# Tuning a minibinder against a Peptococcus GNAT acetyltransferase

The target was an acetyltransferase (GNAT) domain-containing protein from Peptococcus.

Target sequence: MSDTIRRLLFHSKPDRPEILYEDLATDDLQLVLTRYSYGSAYVARLPCWFFSIYNQDRDLMGMCDLRWGWAEEIAYAGHIGYRIFPSYRGHGYAQAAARLLLGFAYRLKMETVLITCDPDNAPSRRTLENLKGRFDGIAEVPRGTPAWRSGDREKCQFWYKTANYKLD

Starting binder: RRRRMREADRAMEKLAKEVAELVRRRRRGGSSSSSSLEEAEESLLRALFALYVLFLLAFGSAS

All structures and binding effects here are computed estimates that only experiments could confirm.

## Round 1

The first changes were E13I in helix 1, L45Y in helix 2 and S63W at the binder's C-terminus. E13 had rested on target F85, P86 and S87, hydrogen bonding to S87. L45 had grazed target Y54 and L60, and S63 had hydrogen bonded to target Y82 and R83.

With these changes, the binder was predicted to bind far less avidly, so the starting design remained the template, the best design so far. No reliable pose emerged. Lost polar contacts or added bulk could each have been responsible.

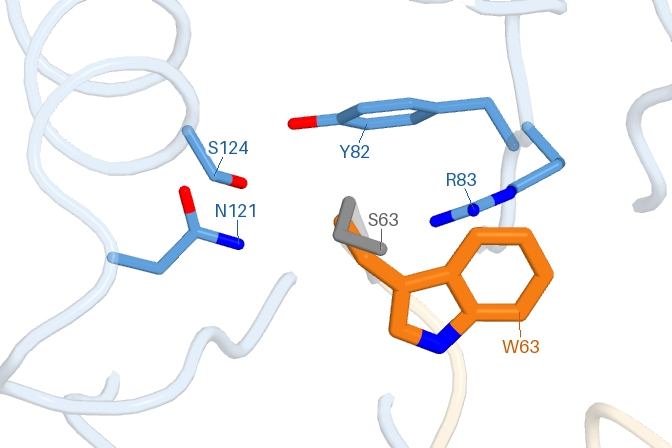
S63W near target Y82, R83, N121 and S124, with the old side chain gray, the new one orange and target residues blue. The close-ups each come from a single predicted structure, whose polar contacts are dashed; the text counts only contacts that most of the models share.

## Round 2

F49L changed a helix 2 residue that had packed against target R35 and F50.

Predicted binding surpassed that of the template, and F49L was carried forward. Leucine kept both contacts and also touched target M63. A smaller, more flexible hydrophobic side chain probably fitted this patch better than the ring.

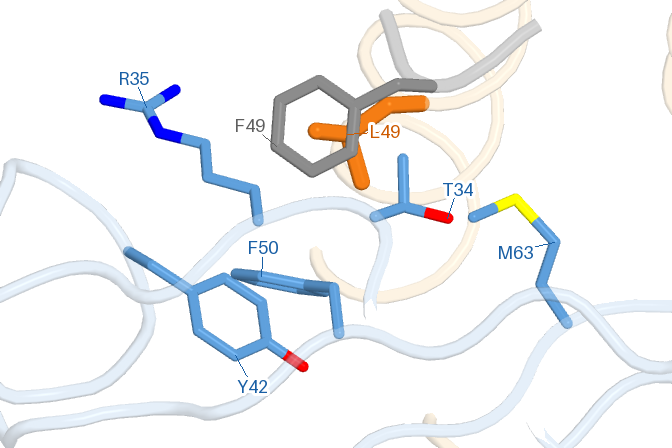
F49L beside target R35, F50 and M63.

## Round 3

Y52F removed a hydroxyl from helix 2. The tyrosine had lain against target F50, M63, C64, D65 and R83, hydrogen bonding to D65 and the backbone of G81 and Y82.

According to the model, Y52F likely diminished binding, and it was dropped. Phenylalanine preserved the packing and touched target Y82, but lost the hydrogen bonds. The hydroxyl apparently mattered because it satisfied polar groups in the pocket.

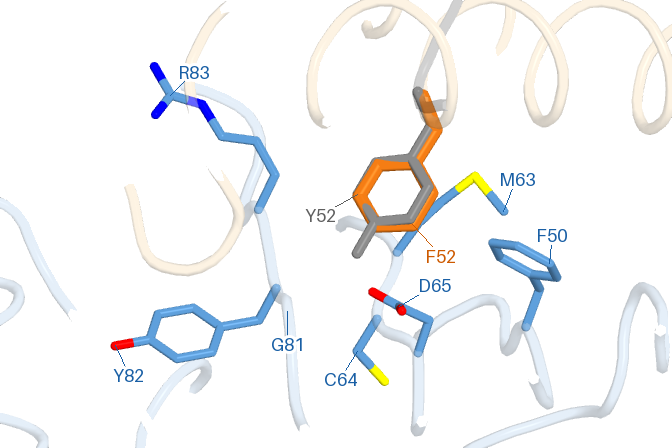
Y52F among target F50, M63, D65, G81, Y82 and R83.

## Round 4

L44A and L56V shortened side chains in helix 2. L44 had no lasting target contact, while L56 had leaned on target Y42.

The predicted consequence for complex formation was a gain, and both changes joined the template. A44 stayed clear of the target and V56 still met Y42. Binder R24 gained a hydrogen bond to the target's D57 backbone, while binder E13 left target P86. The binder may have settled more comfortably, but neither change could be credited alone.

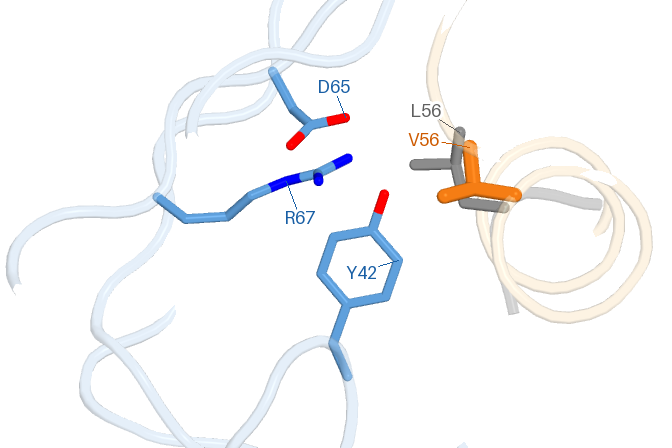
L56V near target Y42, D65 and R67.

## Round 5

Y52E came with F59L in helix 2 and S63E in the tail. Y52 had filled its pocket by target D65, F59 had skimmed target D118, D152 and K155, and S63 had contacted target Y82, R83 and S124.

This variant was expected to bind much less avidly and was discarded. The pose shifted, leaving E52 against only target F50 and M63, L59 on R83 and E63 on P123. Replacing the ring with an acid near target D65 was a plausible cause, though not an isolated one.

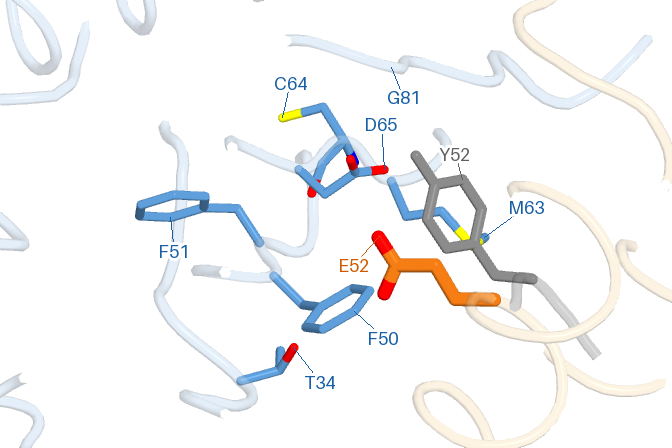
Y52E with target F50, M63, C64 and D65.

## Round 6

A20S and R27E in helix 1 accompanied A58T in helix 2. A20 had brushed the target's R58–L60 loop, R27 had pressed against the like-charged target R58, and A58 had made slight contact with target S150 and D152.

Computed binding exceeded the template's, and all three were kept. S20 hydrogen bonded to the backbone of target R58 and L60, E27 formed a salt bridge with R58, and the T58 backbone bonded to target S150. Binder V23 also packed against target R58. Turning repulsion into attraction and giving the loop a hydroxyl partner probably helped, although their shares were unknown.

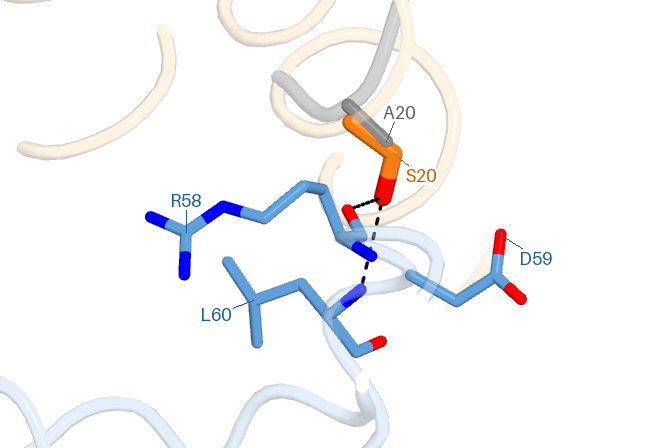
A20S beside target R58, D59 and L60.

## Round 7

G29S at the end of helix 1 and S34A in the connecting loop altered residues with no stable target contact. T58L replaced the threonine whose backbone bonded to target S150.

The model suggested essentially no effect on binding, so the template stood. S29 and A34 remained off the interface, and L58 kept the bond while touching target P146. A backbone interaction can survive a new side chain, which probably explained the tolerance.

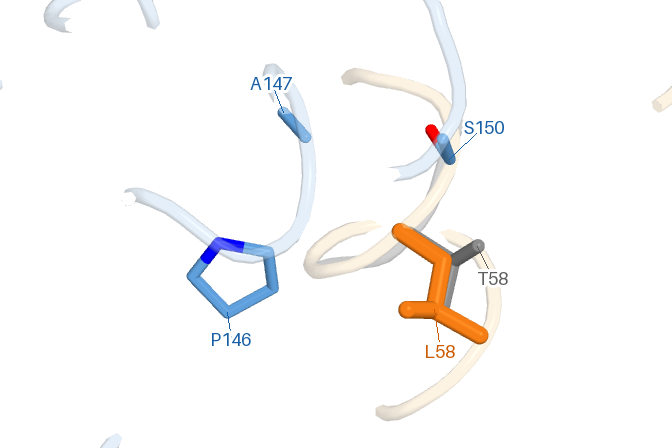
T58L near target P146, A147 and S150.

## Round 8

R1N changed the binder's N-terminus, which had hydrogen bonded to target S150 and formed a salt bridge with D152. A16W enlarged a helix 1 residue sitting against target L60 and F85.

The predicted result was a large loss in complex formation, and neither change was kept. N1 only grazed S150. W16 still touched L60 and F85, but binder V19 and S20 lost their hold on the target's R58–L60 loop. Tryptophan may have wedged the helix away, with the missing salt bridge possibly adding to the cost.

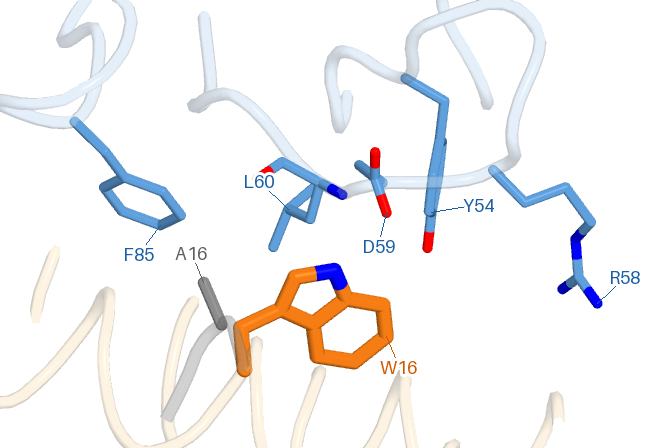
A16W beside target Y54, L60 and F85.

## Round 9

D9P and A16E in helix 1 were combined with F59L. D9 had formed salt bridges with target R83 and R89 and touched P86. A16 had packed on target L60 and F85, while F59 had lightly touched target D152 and K155.

With this set, the binder was modelled as far less avid, and the template stayed. In a shifted pose, E16 took over the salt bridges, P9 grazed target R83 and L59 brushed target P146 and A147. Binder R1 lost its bonds to target S150 and D152. Proline may have disturbed the helix while the relocated acid pulled it out of register.

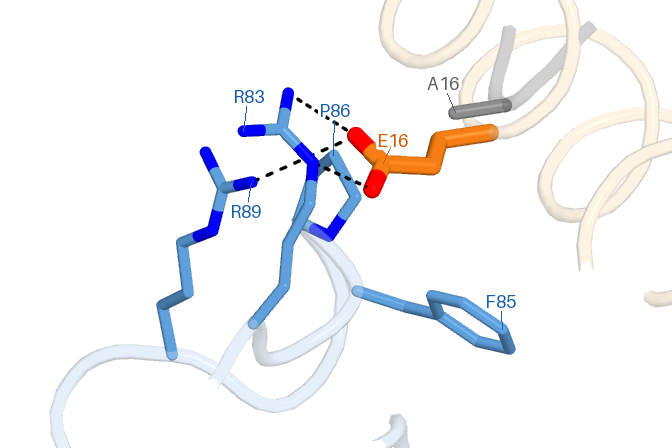
A16E with target R83, F85, P86 and R89, the old binder laid onto the new pose.

## Round 10

S32E put an acid in the binder's connecting loop, where serine had no steady target contact.

Predicted binding resembled the template's, and the change was not adopted. E32 also found no partner, presumably staying in solvent.

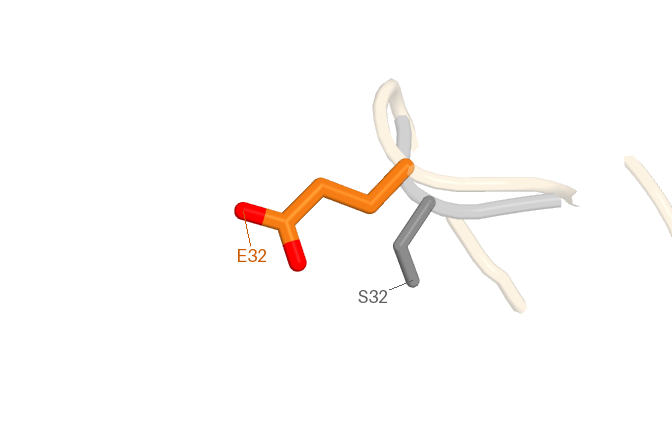
S32E, with no target residue close enough to draw.

## Round 11

R46D reversed a charge in helix 2, at a residue with no persistent target contact.

By the model's account, binding was likely unaffected, so R46 stayed. D46 did form a salt bridge with target R35. An exposed ion pair may barely repay the cost of displacing water.

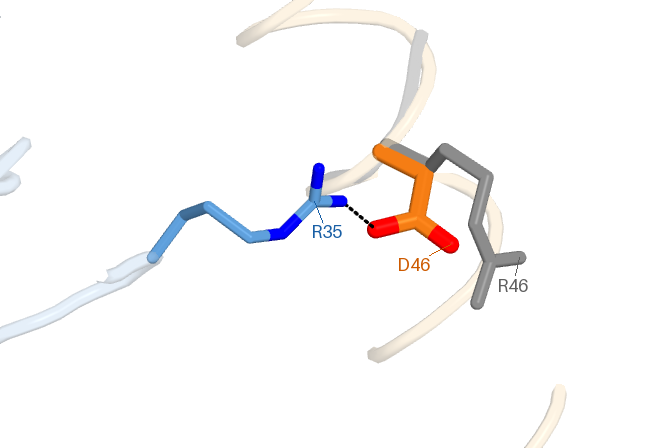
R46D beside target R35.

## Round 12

L15V trimmed a helix 1 residue that had no regular contact with the target.

No real difference in complex formation was predicted, and L15 was retained. Valine stayed off the interface too, and the helix apparently tolerated it.

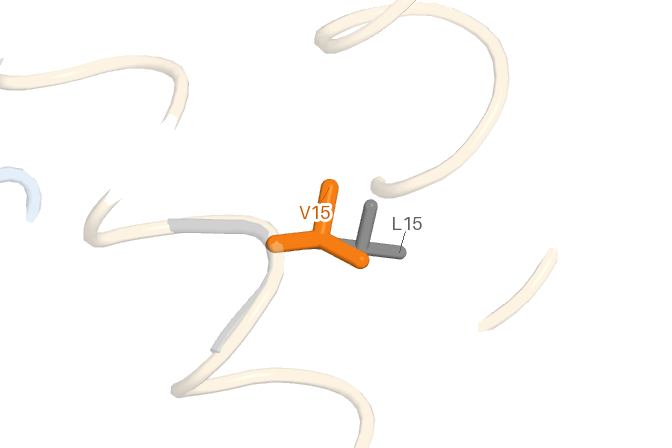
L15V, with no target residue within drawing range.

## Round 13

R24K in helix 1 was paired with T58L. R24 had formed a salt bridge with target D59 and bonded to the D57 backbone, while T58 had bonded to target S150.

This binder was expected to bind much as before, leaving the template in place. K24 kept the salt bridge and traded the D57 bond for packing on target R58. L58 retained its backbone bond, while binder S20 lost its bond to target R58. Conserving the positive charge may have sufficed.

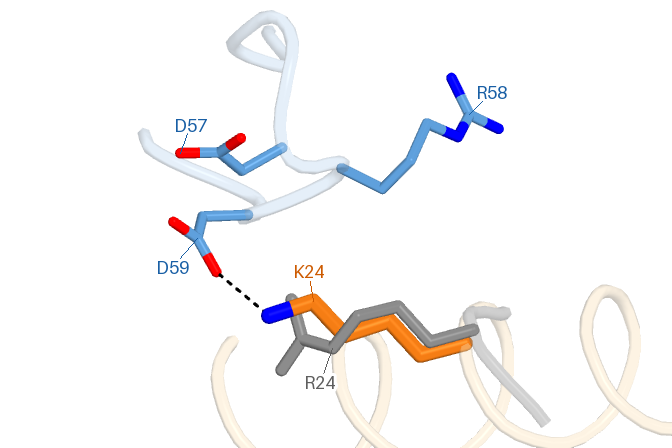
R24K near target D57, R58 and D59.

## Round 14

R24H, Y52F and S63K came together. R24 had held target D57 and D59, Y52 had hydrogen bonded to target D65, G81 and Y82, and S63 had engaged target Y82 and R83.

Modelled binding trailed the template's, and the set was dropped. H24 hydrogen bonded to D57 and D59 without a salt bridge. K63 kept the backbone bonds and reached target T116, while F52 again packed without hydrogen bonding. Given round 3, the missing hydroxyl was the likeliest contributor.

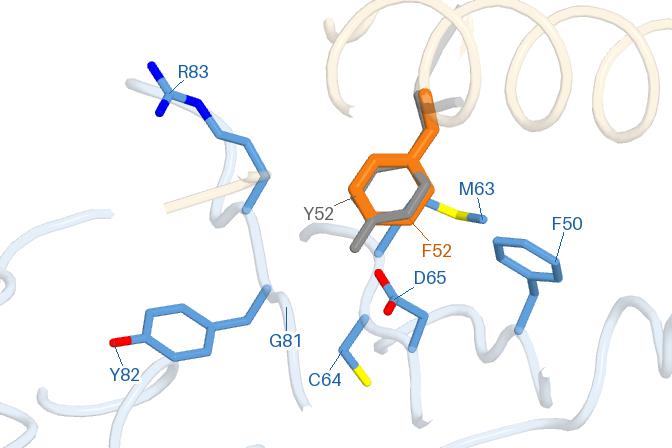
Y52F surrounded by target F50, M63, D65, G81, Y82 and R83.

## Round 15

R24K, R46D and T58L were combined. R24 had contacted target D57 and D59, R46 had no steady partner, and T58 had bonded to target S150.

The model indicated about the same binding, so none was carried forward. K24 paired with target D59, D46 paired with target R35, and L58 kept its bond. Binder S20 and V23 lost contact with target R58. These small gains and losses may have cancelled.

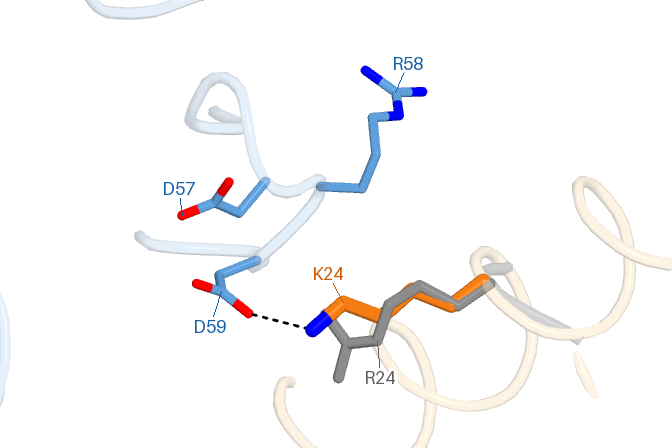
R24K alongside target D57, R58 and D59.

## Round 16

M12R and E13Y in helix 1 accompanied L49I in helix 2. M12 and E13 had both rested on target F85, with E13 also hydrogen bonding to S87. L49 had packed against target R35 and F50.

The computed effect on complex formation was a severe loss, and the template stood. The model could not place the binder convincingly. Round 1 had also replaced E13 and ended this way, which cast suspicion on losing that glutamate without proving it.

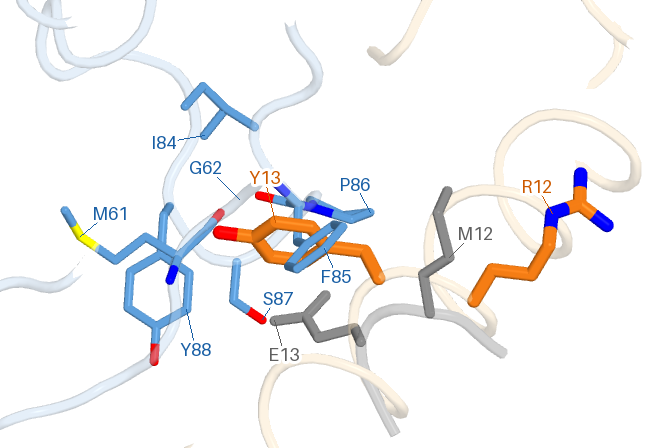
E13Y and M12R near target F85, P86, S87 and Y88, the variant laid onto the earlier design's pose.

## Round 17

R24K was tried alone, replacing the arginine that held target D59 and the D57 backbone.

With R24K, the binder was predicted to bind about as avidly as before, and R24 was retained. Lysine kept the salt bridge and packed on target R58. Neither the D57 bond nor binder S20's bond to target R58 survived, suggesting both were dispensable.

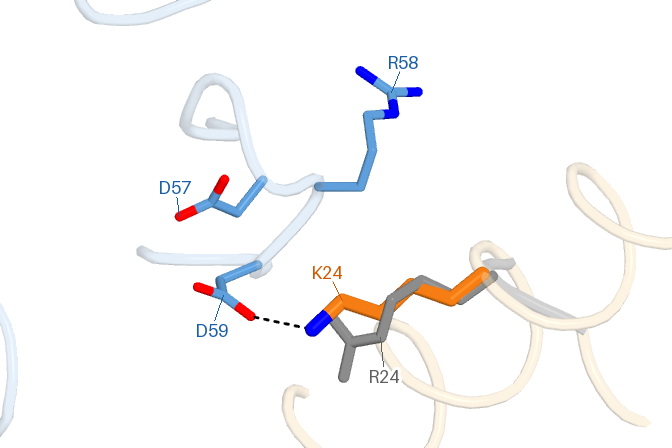
R24K with target D57, R58 and D59.

## Round 18

D9H and A16S in helix 1 came with A62L in the tail. D9 had paired with target R83 and R89, A16 had sat on target L60 and F85, and A62 had touched target Y82.

Predicted binding fell below the template's, and the changes were dropped. H9 merely packed on R83, S16 kept alanine's contacts, and L62 added target G81. Losing the salt bridges or putting a hydroxyl against a hydrophobic patch could have explained the decline.

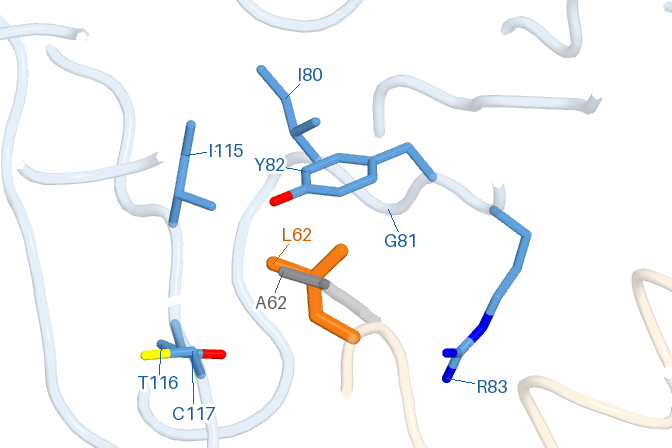
A62L near target I80, G81, Y82 and R83.

## Round 19

D9E, Y52M and A62Q altered the partner of target R83 and R89, the tyrosine in the D65 pocket, and the tail residue touching target Y82.

The model pointed to greatly diminished binding, so the template was kept. E9 preserved the salt bridges, but the pose shifted. M52 touched only target L60 and M63, Q62 made glancing contacts, and binder V56 and L57 left target Y42. Methionine offered neither ring nor hydroxyl, making it the leading suspect.

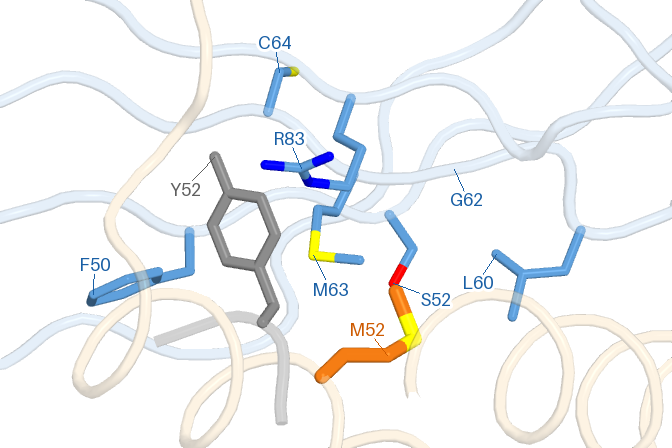
Y52M with target F50, L60, M63 and R83.

## What this target wants from a binder

The best design came from round 6 and carried A20S, R27E, L44A, F49L, L56V and A58T. It was predicted to bind far better than the start, with a confidently modelled interface.

Final binder: RRRRMREADRAMEKLAKEVSELVRRRERGGSSSSSSLEEAEESALRALLALYVLFVLTFGSAS

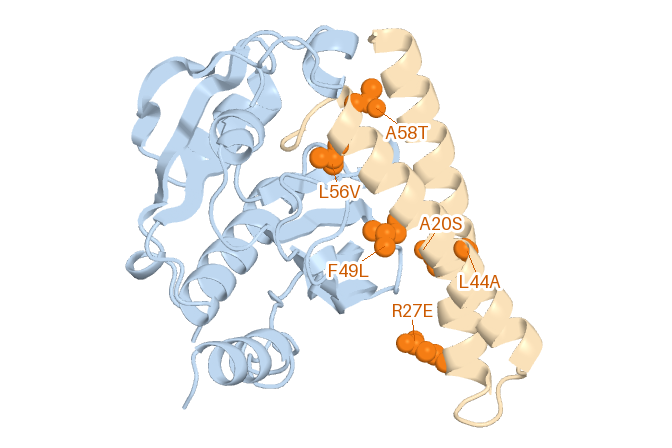
The final complex, with the target pale blue, the binder pale orange and side chains that differ from the start as orange spheres.

The predictions favored tyrosine at binder position 52, with its ring against target F50 and M63 and its hydroxyl near D65. Around it, binder L48, L49, V53, V56 and L57 covered target Y42, F50, L60 and M63. Leucine was preferred to phenylalanine at 49.

Along helix 1, the favored designs had an acid at 9 for target R83 and R89, M12 and a small A16 against target F85, and E13 for target S87. The target's D57–L60 loop was matched by serine at 20, arginine or lysine at 24 and glutamate at 27. At the binder's ends, R1 paired with target D152, while S61–S63 lay along target Y82 and R83. Most of these preferences came from grouped changes or contacts alone, so they were less certain.

The predictions argued against replacing Y52 and, more tentatively, against losing E13, removing the acid at 9, or putting bulk or charge at 16. Changes away from the interface at 15 and 32, and an added salt bridge at 46, brought no predicted benefit.